An aspartate on a loop of the target, a bacterial cysteine-rich CPCC domain-containing protein, formed salt bridges with arginines from both CDR1 and CDR3 of the starting nanobody. Around it lay a mixture of aromatic and charged side chains.

Target sequence: MGYTCLVCNYDGLFEQPYTNGIASDEICPCCGFQYGYDDFDKKNSTFEEWRNRWIEEGCKWYSRSRKVPDKWDANEQLNIFRKTE

Starting nanobody: QVQLVESGGGLAKPGGSLRLSCVATGTILRIRPGGWYRQAPGKDRELVAEIVSRKRTFYADSVKGRFTISRDDAKNAVYLQMSDLKSEDTAVYYCNIDARLSFLRPGAHGDYWGQGTRVTVSS

The two are predicted to dock like this:
């Protein structure tokens, strides 16, 4: 059981994105967002902008050293960001 | 604009050592993951080692304990110290980095490869 990426909702991070306000420096293996670096210009939309670009580019698995989980489905992973009826 | 300059390859004897260097030149904000791949004749290119973050490195099982990857962020450089070399390590070694290029868009980065440096380990 891992920690959840705030950008793409992947749940296999090794560290919490932030602990006591300090970023982990982790790069999400799924979407490629790096905590502590890609969040430096923090506006409400920083995570949303990375997510939208990642989706626009086809939801590609980012990491070369961590393999894609079996039966990984980006659409299901992203459902939490969609409004429910 | 961004180019990788690789050096340090060459001929070694079994049990020997070589140190590969990869320096990124051009305008980049920072290196993200950096790593070394290798490709032996007739084989697929394989990931040898990667520095994913300050805290995380990856090594292929075949080189674990013998190779050490490191980087110097001030120089935009990635290094591979190869020790206890074996004939099976003979290959062309390629440096790969993912570099942040621009502050204009989230995720503005580039994937860059070196031209390759040959390592030959002959008995």
């Amino acid at each position: 059981m891992g920690y959840t990426c705030l950008v793409c909702n992947y749940d296999g991070l090794f560290e919490q994105p932030y602990t006591n306000g300090i970023a982990s420096d982790e790069i999400c293996p799924c979407c490629g967002f790096q905590y502590g670096y890609d969040d430096f210009d923090k506006k409400n939309s920083t995570f949303e902008e990375w997510r939208n670009r990642w989706i626009e580019e086809g939801c590609k698995w980012y990491s070369r050293s961590r393999k894609v989980p079996d039966k990984w489905d980006a659409n299901e992973q992203l459902n939490i960001f969609r409004k429910t009826e | 604009q961004v180019q990788l300059v690789e050096s340090g390859g060459g001929l070694a004897k079994p049990g020997g050592s070589l140190r590969l260097s990869c320096v990124a030149t051009g305008t980049i904000l920072r290196i993200r993951p950096g790593g070394w791949y290798r490709q032996a004749p007739g084989k697929d290119r394989e990931l040898v080692a990667e520095i994913v973050s300050r805290k995380r490195t990856f090594y292929a099982d075949s080189v674990k304990g013998r190779f050490t990857i490191s980087r110097d962020d001030a120089k935009n450089a990635v290094y591979l110290q190869m020790s206890d070399l074996k004939s099976e390590d003979t290959a062309v070694y390629y440096c790969n980095i993912d570099a942040r290029l621009s502050f204009l868009r989230p995720g503005a980065h580039g994937d860059y490869w070196g031209q390759g440096t040959r390592v030959t380990v002959s008995s």

All structures and binding effects described here were computed, and none was measured. Residues are numbered sequentially along each chain, without an antibody numbering scheme. Each design was made from the running best, initially the starting nanobody.

## Design 1: H109E and D111E

In the binder's CDR3, H109 grazed target R53, and D111 formed a salt bridge with target R64. H109E and D111E left the nanobody a weaker predicted binder and were dropped. No reliable pose emerged to explain why acidic side chains fared poorly beside these arginines.

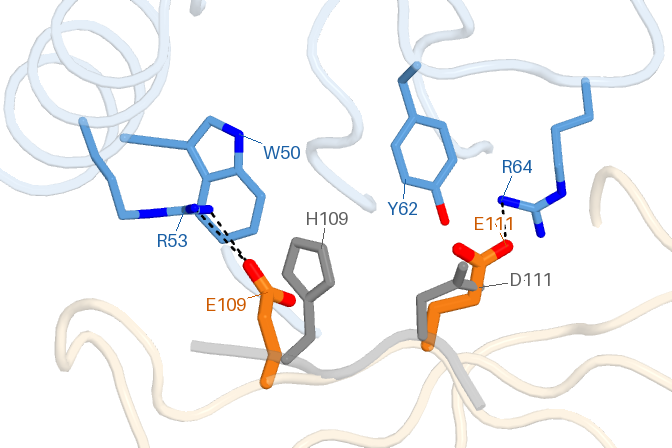
D111E and H109E near target W50, R53, Y62 and R64, with old side chains in gray, new ones in orange and target residues in blue. Throughout, dashed lines are the polar contacts of just the one model drawn; the discussion ignores those that don't recur across predictions.

## Design 2: R32K

R32 in CDR1 paired with that loop aspartate, target D38, and hydrogen-bonded to the backbone of target G32. Carrying R32K, the binder was impaired in predicted binding relative to the running best, so arginine stayed. The variant could not be placed with confidence. Since lysine kept the charge, the position probably needed arginine's reach or its flat guanidinium group, which can donate hydrogen bonds in several directions.

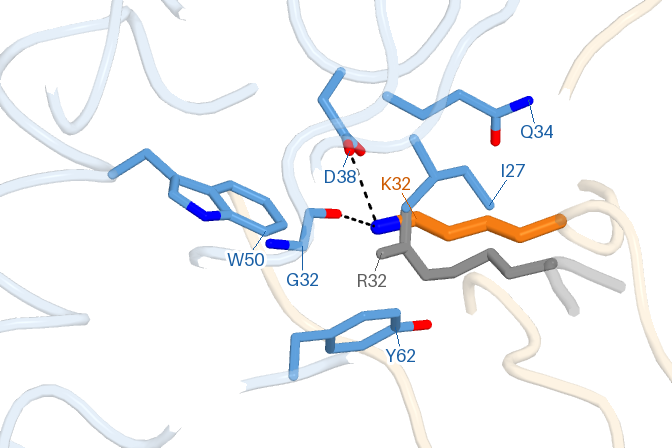
R32K among target I27, G32, Q34, D38 and Y62.

## Design 3: D98N and P106G

In CDR3, D98 lay against target Y62 and hydrogen-bonded to it, while P106 touched target E49 and bonded through its backbone to target R53. Next to the running best, the D98N and P106G variant was predicted to bind worse, and it was set aside.

N98 kept the hydrogen bond and touched target I27, but G106 only brushed target F40 and R53. The pose shifted, making some contacts and breaking others, including the salt bridge from binder K55 to target E15. Either the lost charge or a more flexible loop could have been responsible.

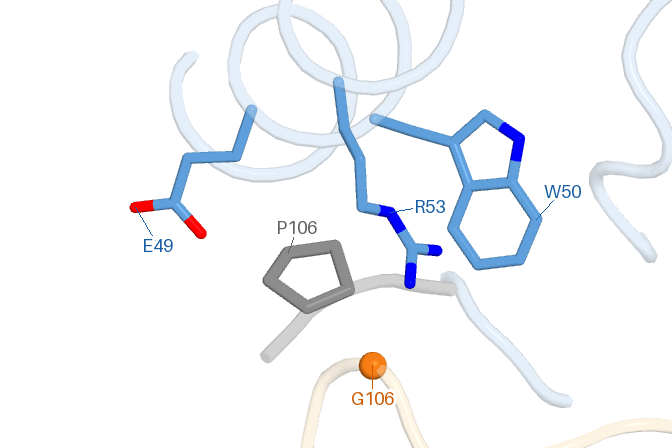
P106G beside target E49, W50 and R53.

## Design 4: K55R and R56W

K55 and R56 in CDR2 both formed salt bridges with target E15, and R56 also rested on target F14. K55R and R56W made the nanobody a stronger predicted binder, and both were carried forward.

R55 preserved the salt bridge and packed against F14 and E15. W56 spread across target F14, S65 and R66, hydrogen-bonding to S65. A single cation may have sufficed for E15, freeing the neighbouring position to bury surface with an indole ring, although neither edit was tested alone.

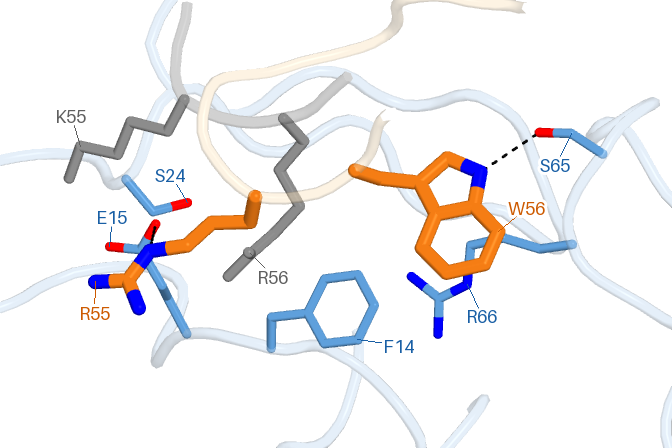
K55R and R56W with target F14, E15, S65 and R66.

## Design 5: E50T and R55F

In CDR2, E50 hydrogen-bonded to target S65, while R55 touched target F14 and paired with target E15. With E50T and R55F, the binder was severely impaired in predicted binding, and the running best stood. No dependable pose was found. Threonine may have been too short to reach S65, and phenylalanine could not replace a salt bridge.

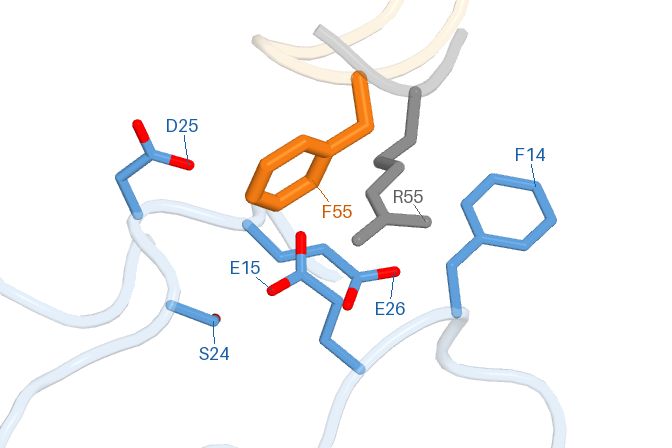
R55F, laid onto the earlier design's pose, near target F14, E15 and D25.

## Design 6: R30Y and W56R

R30 in CDR1 leaned on target Y37, and W56 in CDR2 covered target F14, S65 and R66. The variant with R30Y and W56R was predicted to bind worse than the running best and was not kept.

Y30 stayed against Y37 and hydrogen-bonded to target D38, whereas the restored R56 touched only F14. That smaller footprint suggested the tryptophan had been useful, though R30Y may have shared in the loss.

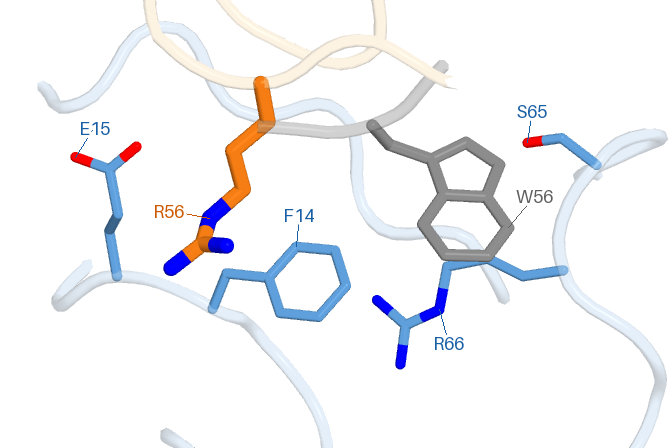
W56R beside target F14, E15, S65 and R66.

## Design 7: R32L and P33T

By now R32 in CDR1 engaged target I27, G32, D38 and Y62, and its neighbour P33 sat against I27 and Y62. R32L and P33T left the nanobody a weaker binder in the prediction, and both were discarded.

L32 retained only I27, and T33 scarcely reached either of proline's partners. Binder R30 took up a salt bridge with D38, but this apparently did not make up for the lost polar network and looser packing.

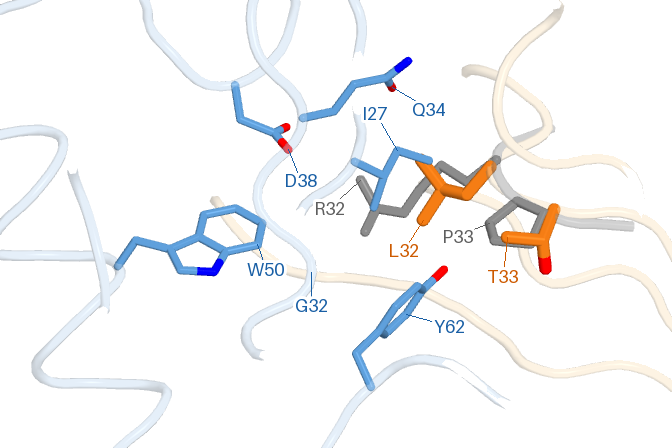
R32L and P33T among target I27, G32, D38 and Y62.

## Design 8: G107P

G107 in CDR3 made only glancing contact with target W50 and R53. Carrying G107P, the binder improved in predicted binding and became the running best.

P107 nestled against target D38, F40 and W50, with a backbone hydrogen bond to R53. Nearby, binder R105 gained a hydrogen bond to target T46 and a salt bridge with target E49. The proline ring probably supplied a nonpolar surface for the aromatic side chains while restraining the loop in a suitable shape.

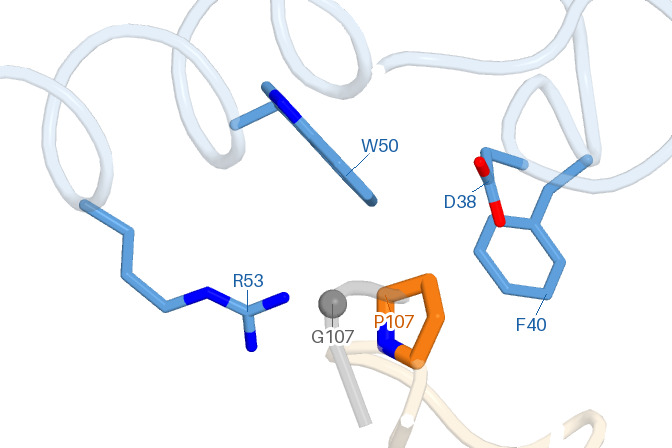
G107P with target D38, F40, W50 and R53, the old binder laid onto the new pose.

## Design 9: N96Y and D98L

In CDR3, N96 hydrogen-bonded to target R64, and D98 to target Y62. Next to the running best, the N96Y and D98L variant was predicted to bind far worse, and it was abandoned. Its pose was uncertain. Leucine's side chain could not keep the bond to Y62, and tyrosine may have crowded the space near R64.

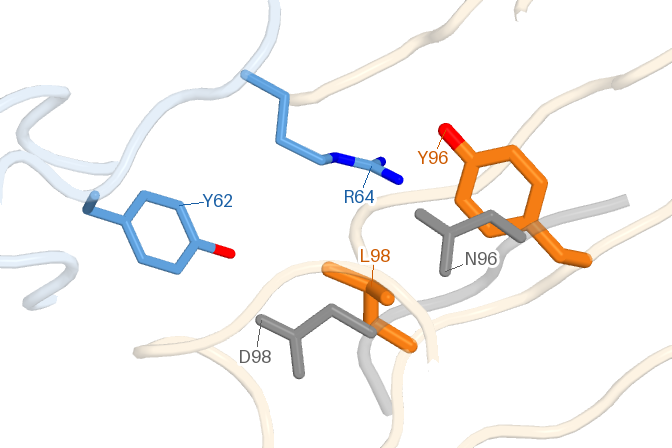
N96Y and D98L beside target Y62 and R64.

## Design 10: R100K and L104A

R100 in CDR3 paired with target D38, packed against target Y37 and bonded to its backbone, while L104 in the same loop skimmed target F40. R100K and L104A left the nanobody about an equally good predicted binder, and the running best was retained.

K100 kept the salt bridge and the hydrogen bond, and A104 still skimmed F40. Lysine seemed an adequate substitute here, unlike at binder position 32, and the leucine had probably contributed little.

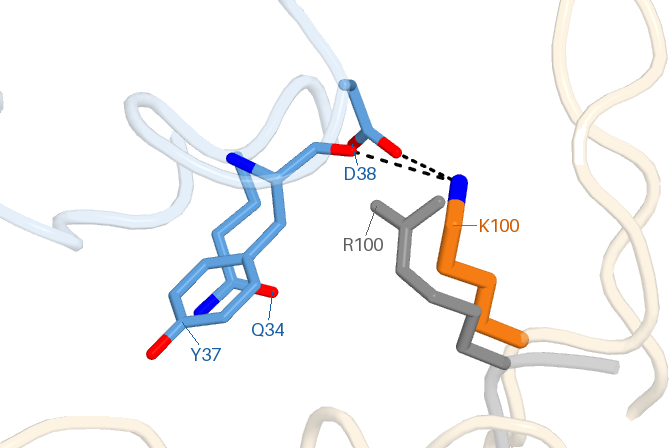
R100K with target Q34, Y37 and D38.

## Design 11: F58S

F58 in CDR2 rested against target S65. With F58S alone, the binder was greatly impaired in predicted binding, so phenylalanine stayed. The variant had no trustworthy pose, and the modest original contact did not explain so large a loss. The ring may also have supported neighbouring binder side chains.

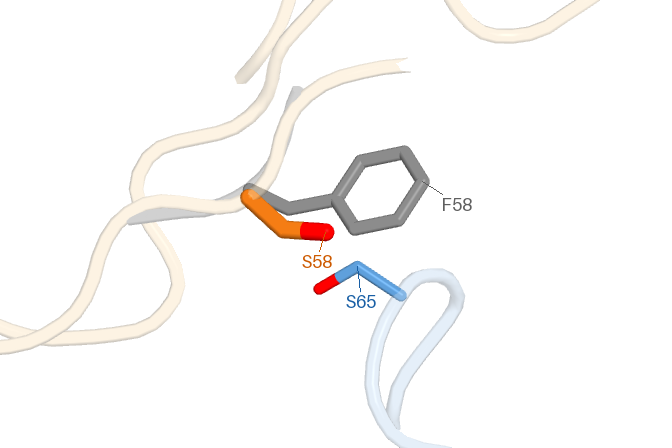
F58S, laid onto the earlier design's pose, beside target S65.

## Design 12: R32Y and W56L

R32 in CDR1 linked target G32, D38 and Y62 while touching I27, and W56 in CDR2 lay over target F14, S65 and R66. The R32Y and W56L variant was expected to bind far worse than the running best and was dropped. No convincing pose was obtained. Tyrosine lacked the charge to pair with D38, and leucine offered less surface than tryptophan, so both loops may have lost their hold.

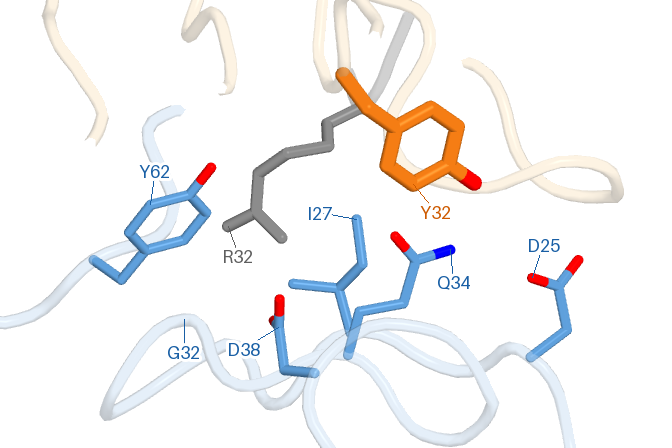
R32Y among target I27, G32, Q34, D38 and Y62.

## Design 13: P107G and H109Y

In CDR3, P107 fitted against target D38, F40 and W50, while H109 hydrogen-bonded to D38 and touched W50. P107G and H109Y gave a weaker predicted binder, and neither was kept.

G107 and Y109 merely grazed target R53 and E57, respectively, and binder R105 lost its contacts with target F40 and D41. The loss was consistent with proline's earlier benefit, although replacing histidine may have added to it.

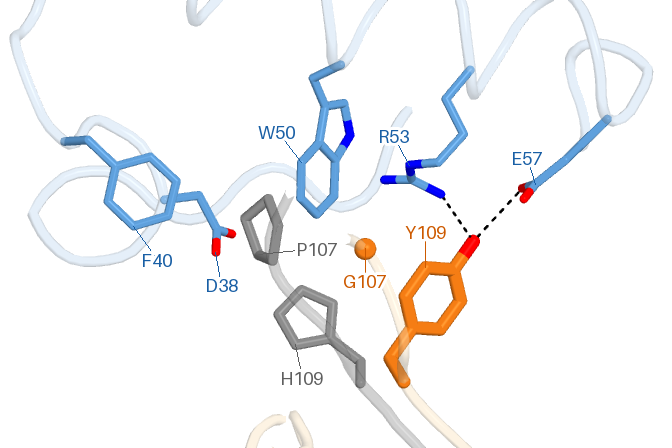
P107G and H109Y with target D38, F40, W50, R53 and E57.

## Design 14: D98M and P106Y

D98 in CDR3 still hydrogen-bonded to target Y62, whereas P106 now only brushed target R53. Carrying D98M and P106Y, the binder was heavily impaired in computed binding, and the running best stood. It could not be positioned reliably. Methionine would have given up the aspartate's hydrogen bond, and proline may have mattered more for loop shape than for direct contact.

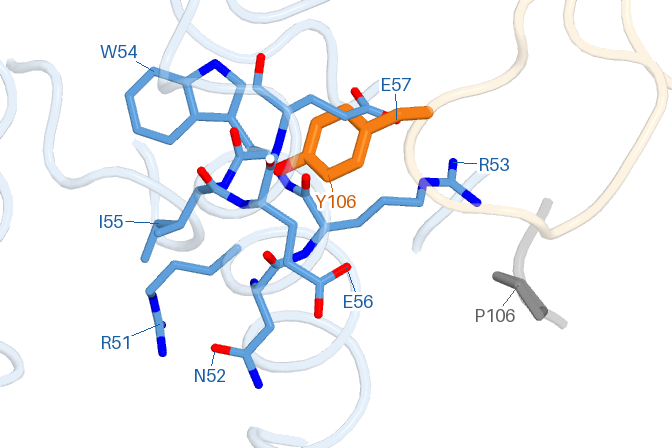
P106Y, laid onto the earlier design's pose, along target residues R51 to E57.

## Design 15: P33V and D111R

P33 in CDR1 contacted target I27 and Y62, and D111 in CDR3 paired with target R64. Next to the running best, the P33V and D111R variant was predicted to bind better, and both edits were carried forward.

V33 packed against Y62, and R111 lay against R64 despite their like charges. Arginines can stack, but these local contacts did not readily explain the gain. It may have come from adjustments in CDR2, where S53 gained hydrogen bonds to target Q34 and the D25 backbone, and R55 to the backbone of target S24.

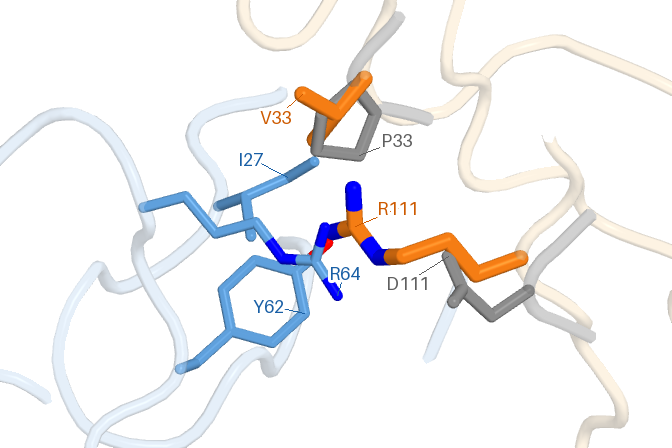
P33V and D111R with target I27, Y62 and R64.

## Design 16: F58R and R111F

F58 in CDR2 now touched target F14, S65 and R66, and R111 in CDR3 lay alongside target R64. F58R and R111F left the nanobody a weaker predicted binder and were set aside.

R58 kept S65 and R66 but lost F14 and brought a positive charge close to R66, while F111 settled on target Y62. As with serine, losing the aromatic ring at position 58 was a plausible cause, though here the edit was not isolated.

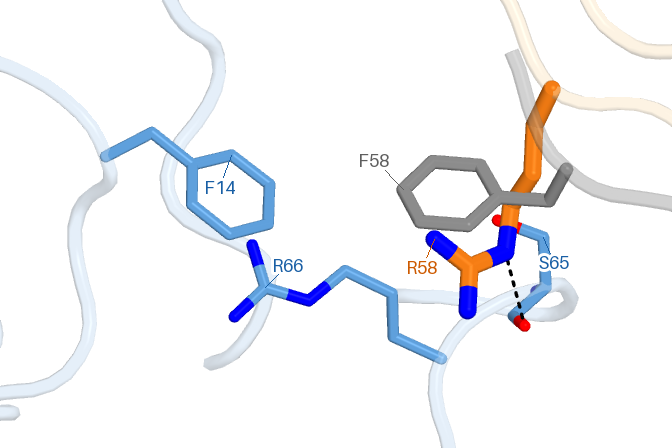
F58R beside target F14, S65 and R66.

## Design 17: S53K and R54F

In CDR2, S53 hydrogen-bonded to target Q34 and the backbone of target D25, and R54 formed a salt bridge with D25. With S53K and R54F, the binder was sharply impaired in predicted binding, and the edits were discarded.

K53 took over the salt bridge but not serine's hydrogen bonds, and F54 found no lasting contact. Binder R100 and F103 also lost contacts with target Q34 and Y37, respectively. Pairing with D25 was apparently insufficient without the surrounding fit.

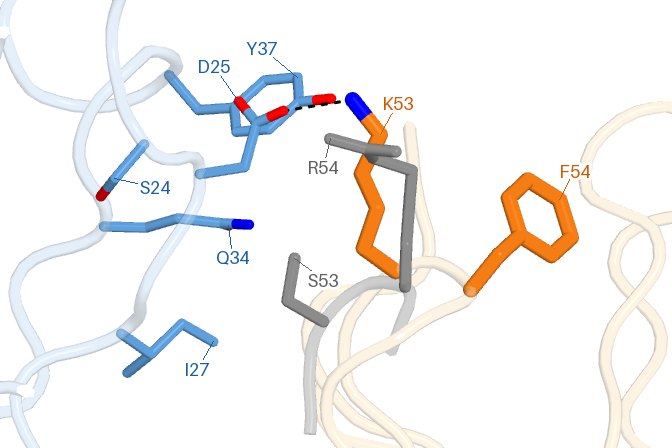
S53K and R54F among target S24, D25, Q34 and Y37.

## What the predictions favored

Design 15 was the best overall. It carried P33V, K55R, R56W, G107P and D111R, had a confidently modelled interface, and was predicted to bind far better than the starting nanobody.

Final sequence: QVQLVESGGGLAKPGGSLRLSCVATGTILRIRVGGWYRQAPGKDRELVAEIVSRRWTFYADSVKGRFTISRDDAKNAVYLQMSDLKSEDTAVYYCNIDARLSFLRPPAHGRYWGQGTRVTVSS

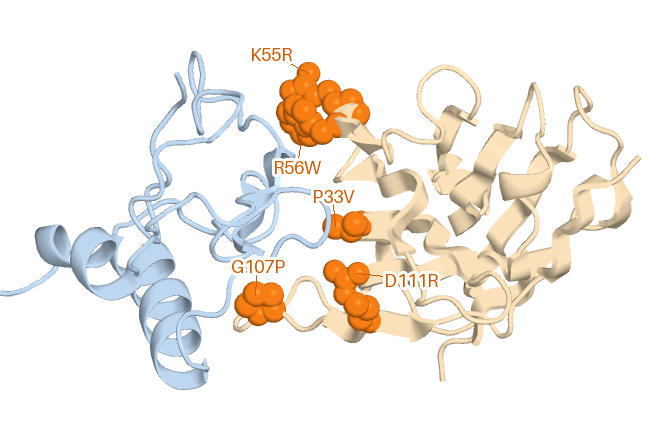
The whole final complex, with the target in pale blue, the binder in pale orange and side chains that differ from the start as orange spheres.

The predictions favored cations facing the target's acidic residues: arginine specifically at binder position 32 and arginine or lysine at 100 for D38, with arginines at 54 for D25, at 55 for E15, and at 105 for D41 and E49. They also favored aromatic rings at binder positions 56 and 58 near target F14, and proline at 107 against target F40 and W50. Binder E50, S53 and D98 supplied hydrogen bonds, while V33 and R111 were supported only as a pair.

The clearest things to avoid, each tested alone, were lysine at binder position 32, serine at 58 and glycine at 107. Paired edits also argued against replacing the binder's P106 or trading its hydrogen-bonding and salt-bridging side chains for purely hydrophobic ones.